Side-chain replacements in a minibinder against an Immunity protein 63 domain-containing protein

The target is an Immunity protein 63 domain-containing protein from Actinomycetes, possibly a single domain of it: MTITVSDVMPAARDIAAKLEVSVRRVIAFSACSDFSTYVDIDGDGLHWIVAERAGREVKRRTTDSIDELMHWLAVEVTFQMAGEWAWEQRSRFPEREVTGTDRLAKQVELLRRLDGSWAVQAQAEYDDAYSPAFG

The starting design is a minibinder of 74 residues: SEEEEKKLLIVKYKVKQAVMFKGLPEELLKEVDELISKVKVDKIEDLEELKKKIIKAPHPEIKKLIDEFKEVLQ

Structure prediction before any mutation:
Amino acid sequence: MTITVSDVMPAARDIAAKLEVSVRRVIAFSACSDFSTYVDIDGDGLHWIVAERAGREVKRRTTDSIDELMHWLAVEVTFQMAGEWAWEQRSRFPEREVTGTDRLAKQVELLRRLDGSWAVQAQAEYDDAYSPAFG
Amino acid sequence: SEEEEKKLLIVKYKVKQAVMFKGLPEELLKEVDELISKVKVDKIEDLEELKKKIIKAPHPEIKKLIDEFKEVLQ
Repeated sequence: MTITVSDVMPAARDIAAKLEVSVRRVIAFSACSDFSTYVDIDGDGLHWIVAERAGREVKRRTTDSIDELMHWLAVEVTFQMAGEWAWEQRSRFPEREVTGTDRLAKQVELLRRLDGSWAVQAQAEYDDAYSPAFG
Repeated sequence: SEEEEKKLLIVKYKVKQAVMFKGLPEELLKEVDELISKVKVDKIEDLEELKKKIIKAPHPEIKKLIDEFKEVLQ
């Protein structure tokens, strides 16, 4: 079975609609800037790639599952949205302390709008990274 | 060396992740892109220090931090 761009776009559009962002923020098929994320689809699968504009890859993940690809894309876009939220909060309410914990909680909230299991996994990874045993 | 060039590439990527984590406005993101594009292998440790400082810096100090590192990373 061969997966194409037209096969992945409905899922990407659904994420974009639920997050109220342009689908171009969710998925791209070529590098827009150095170290931006893009997707490549070929006979070996669905590839999630981070590279310099000159083509040197920094990171790559491969899957046969559209759902798994969408999970990776959702984590990326919600990470960015949570950062933007945190910056806006500090700009609008300078007296408020917005922590890395607050930013990650925002990302988990955004993921929950998409898929409860994605939010649970992100929360678990957060708890592991920020538990008192690491702090 | 090739090993050092690979390390530099990874550290540049980590700086980009740090700025995305902080949610910097587009203007500052472009300044960081220009700054890191010029960094060479002899400044890898200074670039790692920039990453750490971006993550911890208070919001009002980030522009000043970027400007300070323009000299350090040259």

The site has two main parts. In one, target F35 and the strand residues V50 and V58 form a nonpolar patch beside the charged loop residues E52 and R56. In the other, target helices present F79, Q80, W87, R90 and R103. The binder's first helix spans both parts, while the following loop and helix 4 approach target W87.

All structures and binding outcomes here are computed predictions, with no affinity measurements behind them. Each step makes one replacement in the reference, meaning the best design so far, and is judged against it.

What does P25->S do in the binder loop, where the proline rests against target W87?

Prediction: The modelled interface improves, and S25 enters the reference. Serine still meets W87. The backbones of binder K22 and G23 gain hydrogen bonds to target R90, an unfavorable charge pairing of K22 with R90 disappears, and binder F21 reaches target L104. Binder K16 and L24 lose their packing against target F35 and W87, respectively. A small residue free of proline's ring may let the loop settle against R90.

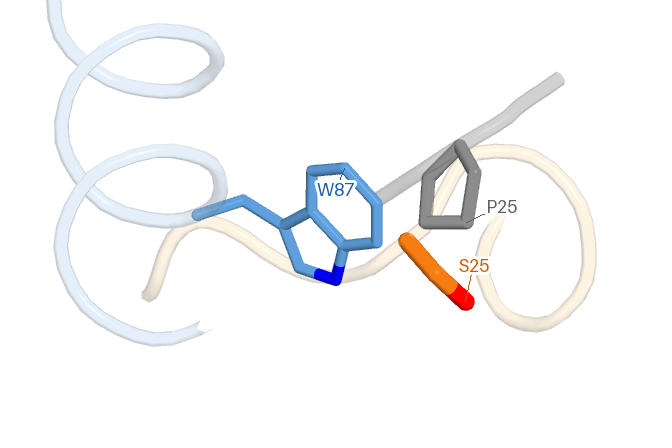
P25->S beside target W87, with the old side chain gray, the new one orange and target residues blue. Each close-up shows one of several predicted models, with close polar atoms joined by dashes; only those that persist from model to model count as bonds in the text.

In helix 4, binder H59 lies against target R90 and hydrogen bonds to it. How does H59->Y fare?

Prediction: Predicted affinity is about the same, so the reference keeps histidine. Tyrosine stays against R90 without the hydrogen bond, and the backbone of binder M20 loses its bond to target R103. Neither bond appears decisive.

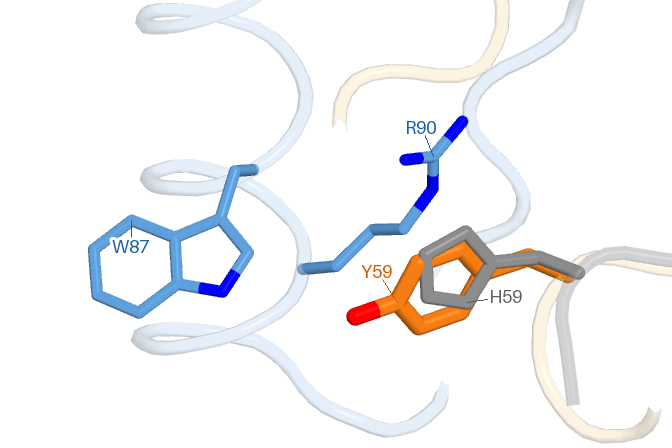
H59->Y with target W87 and R90.

Binder S25 sits against target W87. What follows from placing an aromatic ring there with S25->Y?

Prediction: The modelled interface deteriorates sharply, and serine stays. Tyrosine contacts target E84 as well as W87, and binder K16 gains a hydrogen bond to the backbone of target D34. These added contacts do not explain the loss, though the ring may be too bulky for the loop's preferred shape.

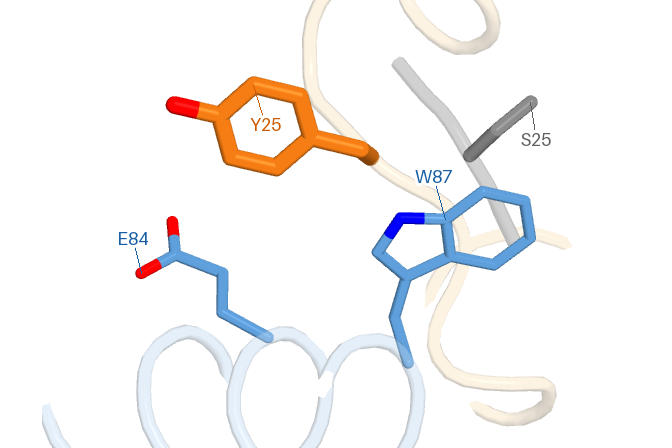
S25->Y with target E84 and W87.

On helix 1, binder L9 nestles among target F35, E52, R56 and V58. What is the effect of L9->Q?

Prediction: Predicted affinity is far lower, and leucine is retained. The variant cannot be placed reliably on the target, so its contacts are unknown. A polar amide is probably a poor substitute for leucine against nonpolar F35 and V58.

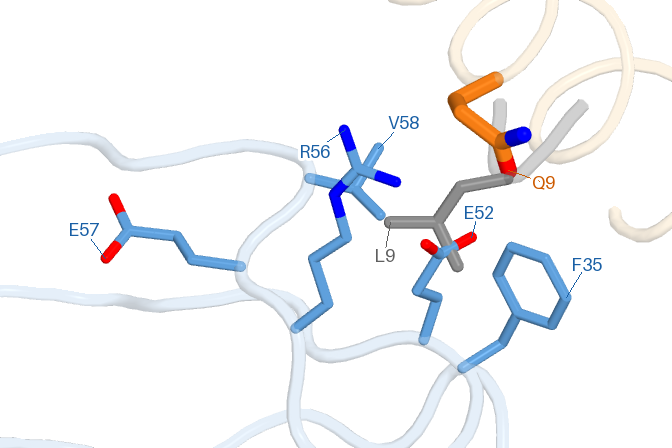
L9->Q among target F35, E52, R56, E57 and V58.

Binder L24, in the loop, only grazes target W87. Does shortening it with L24->V matter?

Prediction: The modelled interface improves, and V24 is carried forward. Valine is just as marginal a partner for W87, and the gains lie elsewhere: binder K16 hydrogen bonds to the backbone of target D34, while K16 and binder I36 both settle against target F35. The effect may be indirect, through how the binder's helices sit.

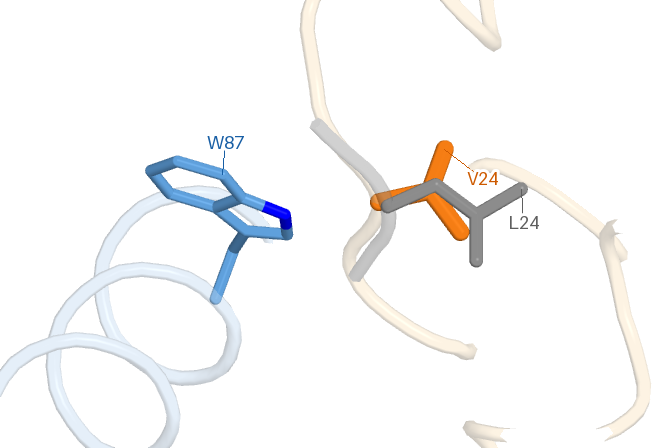
L24->V near target W87.

With V24 now next to it, binder S25 still leans on target W87. How does S25->Y behave in this setting?

Prediction: The step gives much lower predicted affinity and is set aside. Tyrosine keeps the W87 contact, and binder I55 reaches target A133. The contacts again offer no explanation, but the repeat suggests that the ring is unwelcome with either neighbor.

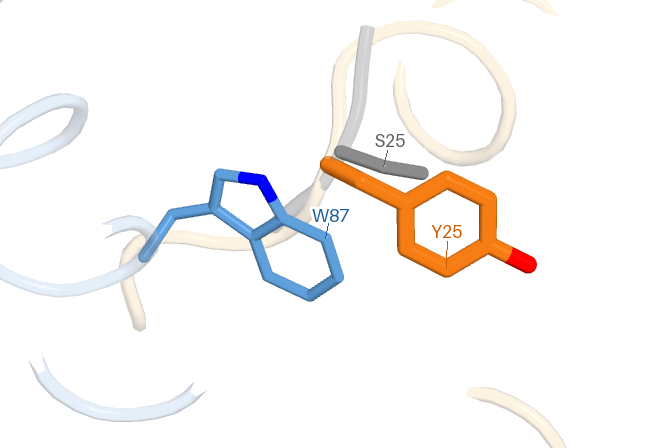
S25->Y beside target W87.

What if S25->P restores the starting proline where the binder's serine meets target W87?

Prediction: A large deterioration of the modelled interface follows, and the reference is unchanged. Proline also rests on W87, while binder K12 comes close to the like charge of target R56. Proline restricts the backbone and lacks an amide hydrogen, so this position may need flexibility as well as small size.

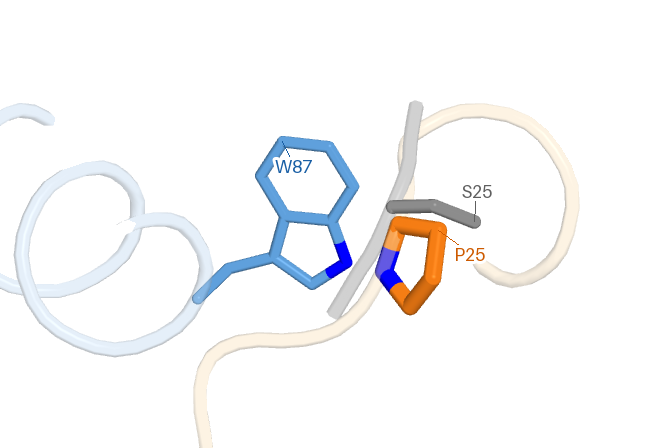
S25->P beside target W87.

Binder E5, early in helix 1, forms a salt bridge and a backbone hydrogen bond with target R56. What comes of removing its charge with E5->Q?

Prediction: Predicted affinity hardly moves, and E5 remains. Glutamine makes only glancing contact with R56. The salt bridge seems to contribute little, as is common where water competes for charged groups.

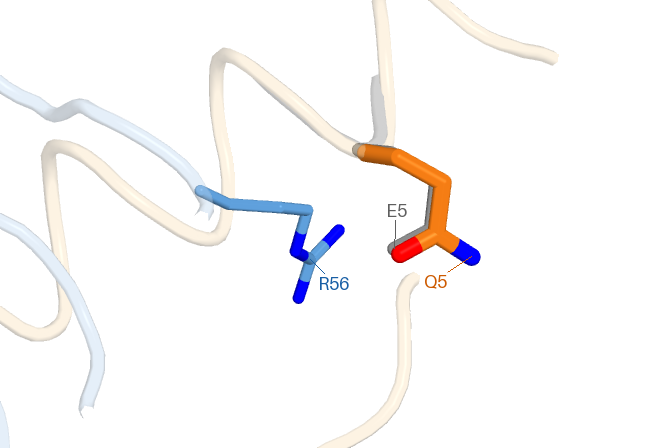
E5->Q near target R56.

Further along helix 1, binder Q17 just brushes target F79. What does the nonpolar replacement Q17->M bring?

Prediction: The modelled interface deteriorates, so methionine is not kept. It engages F79 no more than glutamine does, although binder H59 gains contact with target W87. The replacement may give up a polar group suited to these surroundings without adding useful packing of its own.

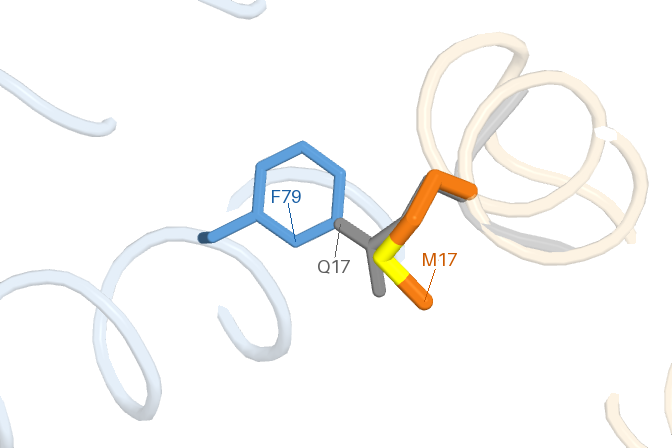
Q17->M near target F79.

How does the charge reversal E5->R fare, given that the binder's glutamate pairs with target R56?

Prediction: Predicted affinity is lower, and the reference stands. The new arginine has little contact with R56, and binder H59 picks up target W87. Since neutral glutamine is tolerated here, repulsion between positive charges is a likelier cause than the missing salt bridge.

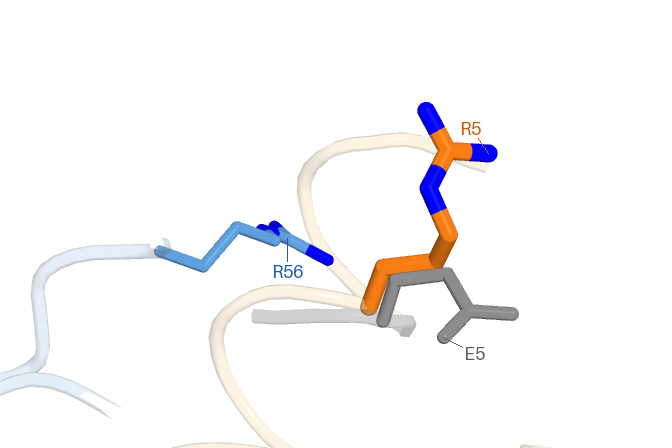
E5->R near target R56.

What happens when L9->F puts a larger nonpolar side chain where the binder's leucine meets target F35, E52, R56 and V58?

Prediction: The modelled interface deteriorates severely, and L9 stays. No dependable binding arrangement emerges for the variant. Nonpolar character alone seems insufficient, perhaps because a rigid, flat ring cannot fit the space that branched leucine fills.

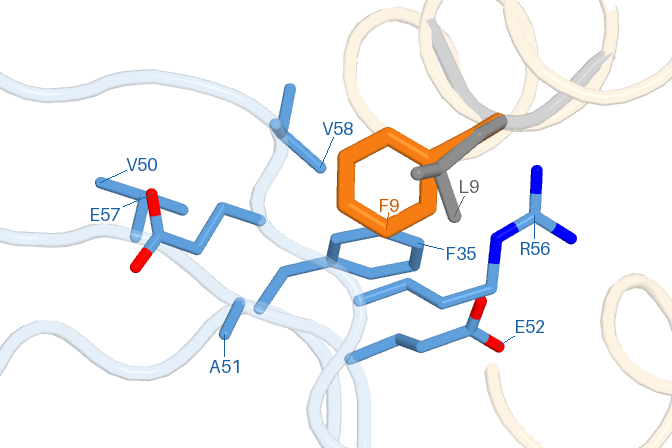
L9->F laid onto the earlier design's pose, with target F35, V50, A51, E52, R56, E57 and V58.

Binder Q17 has only a faint contact with target F79. What does a long, positive side chain do there, in Q17->R?

Prediction: Predicted affinity is higher, and R17 joins the reference. Arginine forms a salt bridge with target E76 and lies against F79. Binder H59 also gains target W87, but it does so with methionine at 17 too. The likelier source of the gain is arginine's combination of reach and complementary charge.

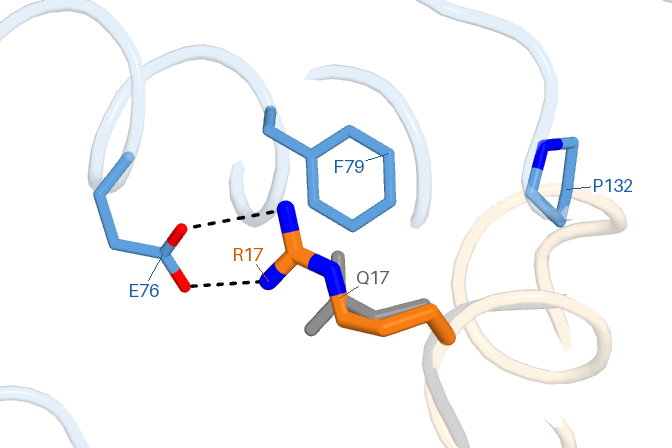
Q17->R with target E76, F79 and P132.

What is the result of L9->Y, which offers a ring and a hydroxyl in place of the binder leucine contacting target F35, E52, R56 and V58?

Prediction: Far lower predicted affinity leaves the reference as it is. The variant's placement is too uncertain to assign contacts. Together with glutamine and phenylalanine, tyrosine suggests that this spot needs an aliphatic side chain of about leucine's size.

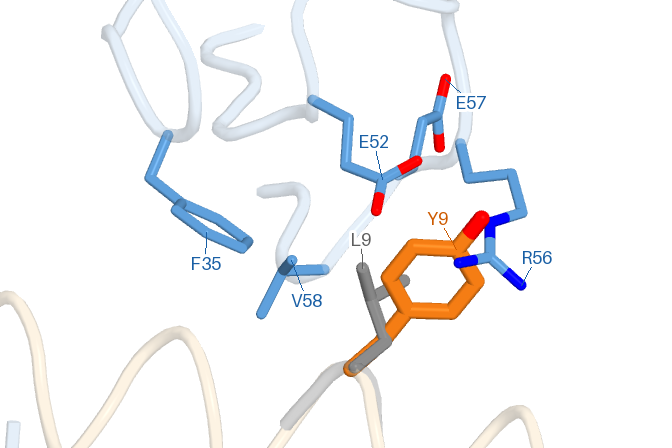
L9->Y laid onto the earlier design's pose, with target F35, E52, R56, E57 and V58.

Binder H59 now touches both target W87 and R90, with a hydrogen bond to the latter. What does H59->Y do to this reference?

Prediction: The modelled interface is about as good as before, and histidine is retained. Tyrosine keeps only the packing against R90, which suggests that histidine's other contacts count for little.

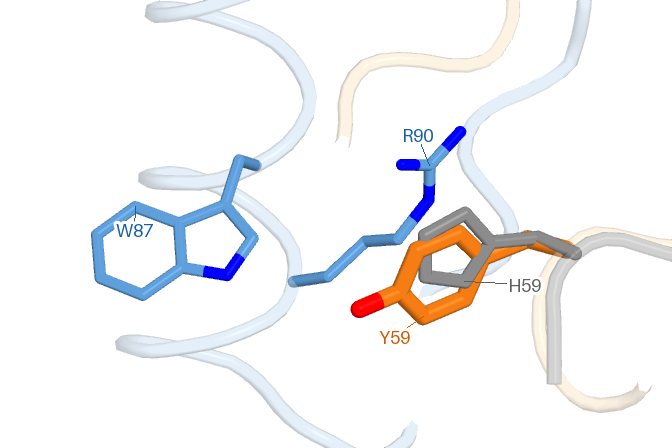
H59->Y alongside target W87 and R90.

On helix 2, binder D33 lies just within reach of target D34, another acidic residue. How does D33->K turn out?

Prediction: Predicted affinity is lower, so aspartate stays. Lysine finds no lasting partner on the target, despite its opposite charge to D34, while binder K16 gains a hydrogen bond to the backbone of target F35. The contacts leave the loss unexplained.

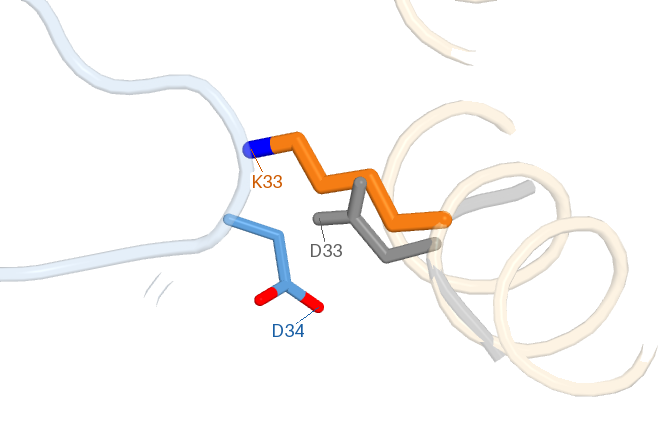
D33->K near target D34.

Binder F21 fits against target F79, G100 and R103, and its backbone hydrogen bonds to R103. What does enlarging the ring with F21->W change?

Prediction: Predicted affinity stays roughly level, and phenylalanine is kept. Tryptophan preserves those contacts, extends to target L104, A129 and F134, and hydrogen bonds to the A129 backbone. There appears to be room for it, but a wider footprint need not mean a better design.

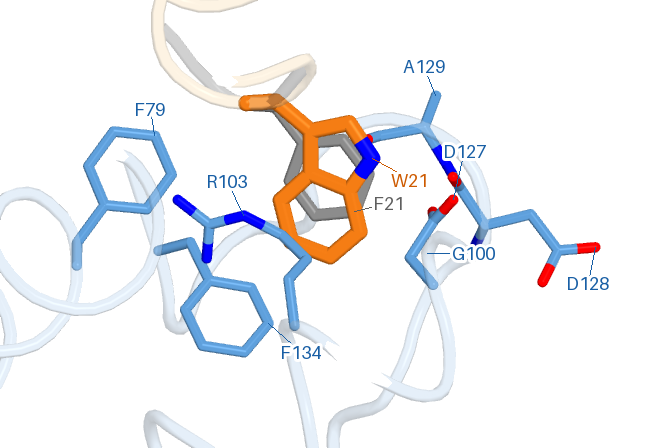
F21->W among target F79, G100, R103, D127, D128, A129 and F134.

What does H59->E do, placing a negative charge where the binder's histidine touches target W87 and hydrogen bonds to target R90?

Prediction: The modelled interface holds steady, and so does the reference. Glutamate lies against both residues and forms a salt bridge with R90. Histidine, tyrosine and glutamate perform similarly, so this position seems permissive.

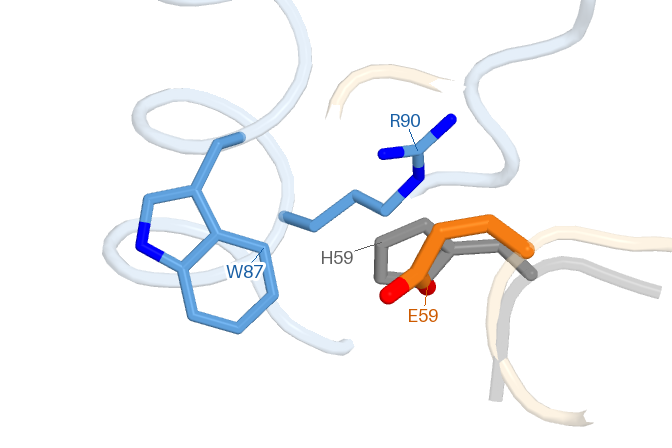
H59->E with target W87 and R90.

Binder K6, on helix 1, has no consistent contact with the target. What follows from K6->Q?

Prediction: There is little change in predicted affinity, and lysine remains. Glutamine adds a hydrogen bond to the backbone of target E57, which may merely replace bonds that both groups would make with water.

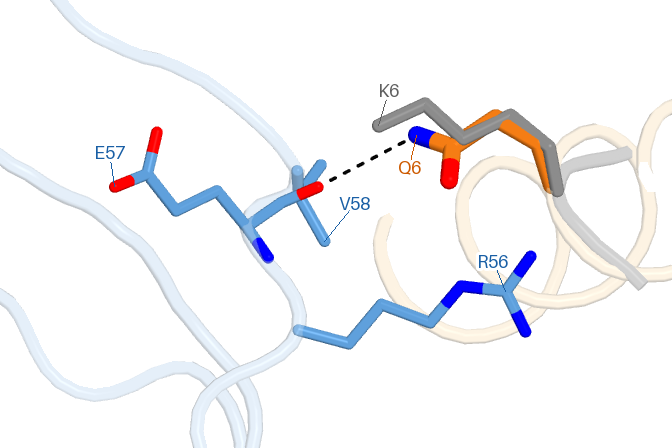
K6->Q near target R56, E57 and V58.

The best design overall carries Q17->R + L24->V + P25->S. Its modelled interface is much better than that of the start and is predicted with confidence. Its sequence is: SEEEEKKLLIVKYKVKRAVMFKGVSEELLKEVDELISKVKVDKIEDLEELKKKIIKAPHPEIKKLIDEFKEVLQ

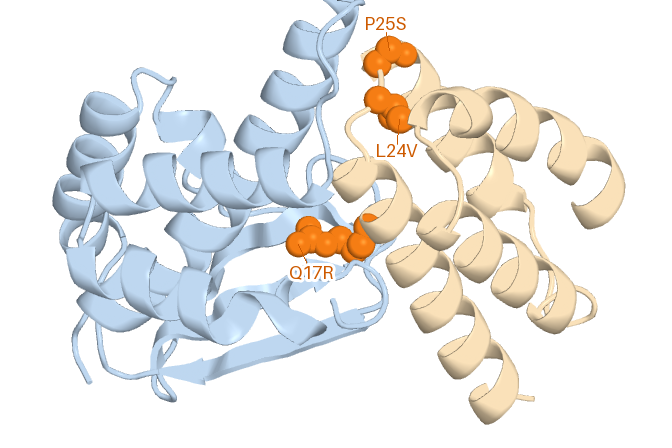
The whole final complex, with the target pale blue, the binder pale orange and the side chains that differ from the start as orange spheres.

What, then, does this target want from a binder?

The predictions favor an interface carried by helix 1. At the patch around target F35 and V58, they call for leucine at binder position 9. Binder K12, Y13, K16 and, from helix 2, I36 also cover F35, though no step varies them. On the target's helical face, the predictions favor arginine at binder position 17 to pair with target E76 and lie along F79. Binder M20 also meets F79, as does an aromatic ring at 21, where phenylalanine and tryptophan serve about equally.

In the binder loop, the models prefer valine at 24 and a small, unconstrained serine at 25 against target W87, with the backbones of binder K22 and G23 bonding to target R90. Binder positions 6 and 59 accept the alternatives tried, and position 5 can be acidic or neutral. The predictions argue against glutamine or an aromatic ring at 9, proline or tyrosine at 25, methionine at 17, and a positive charge at 5 or 33.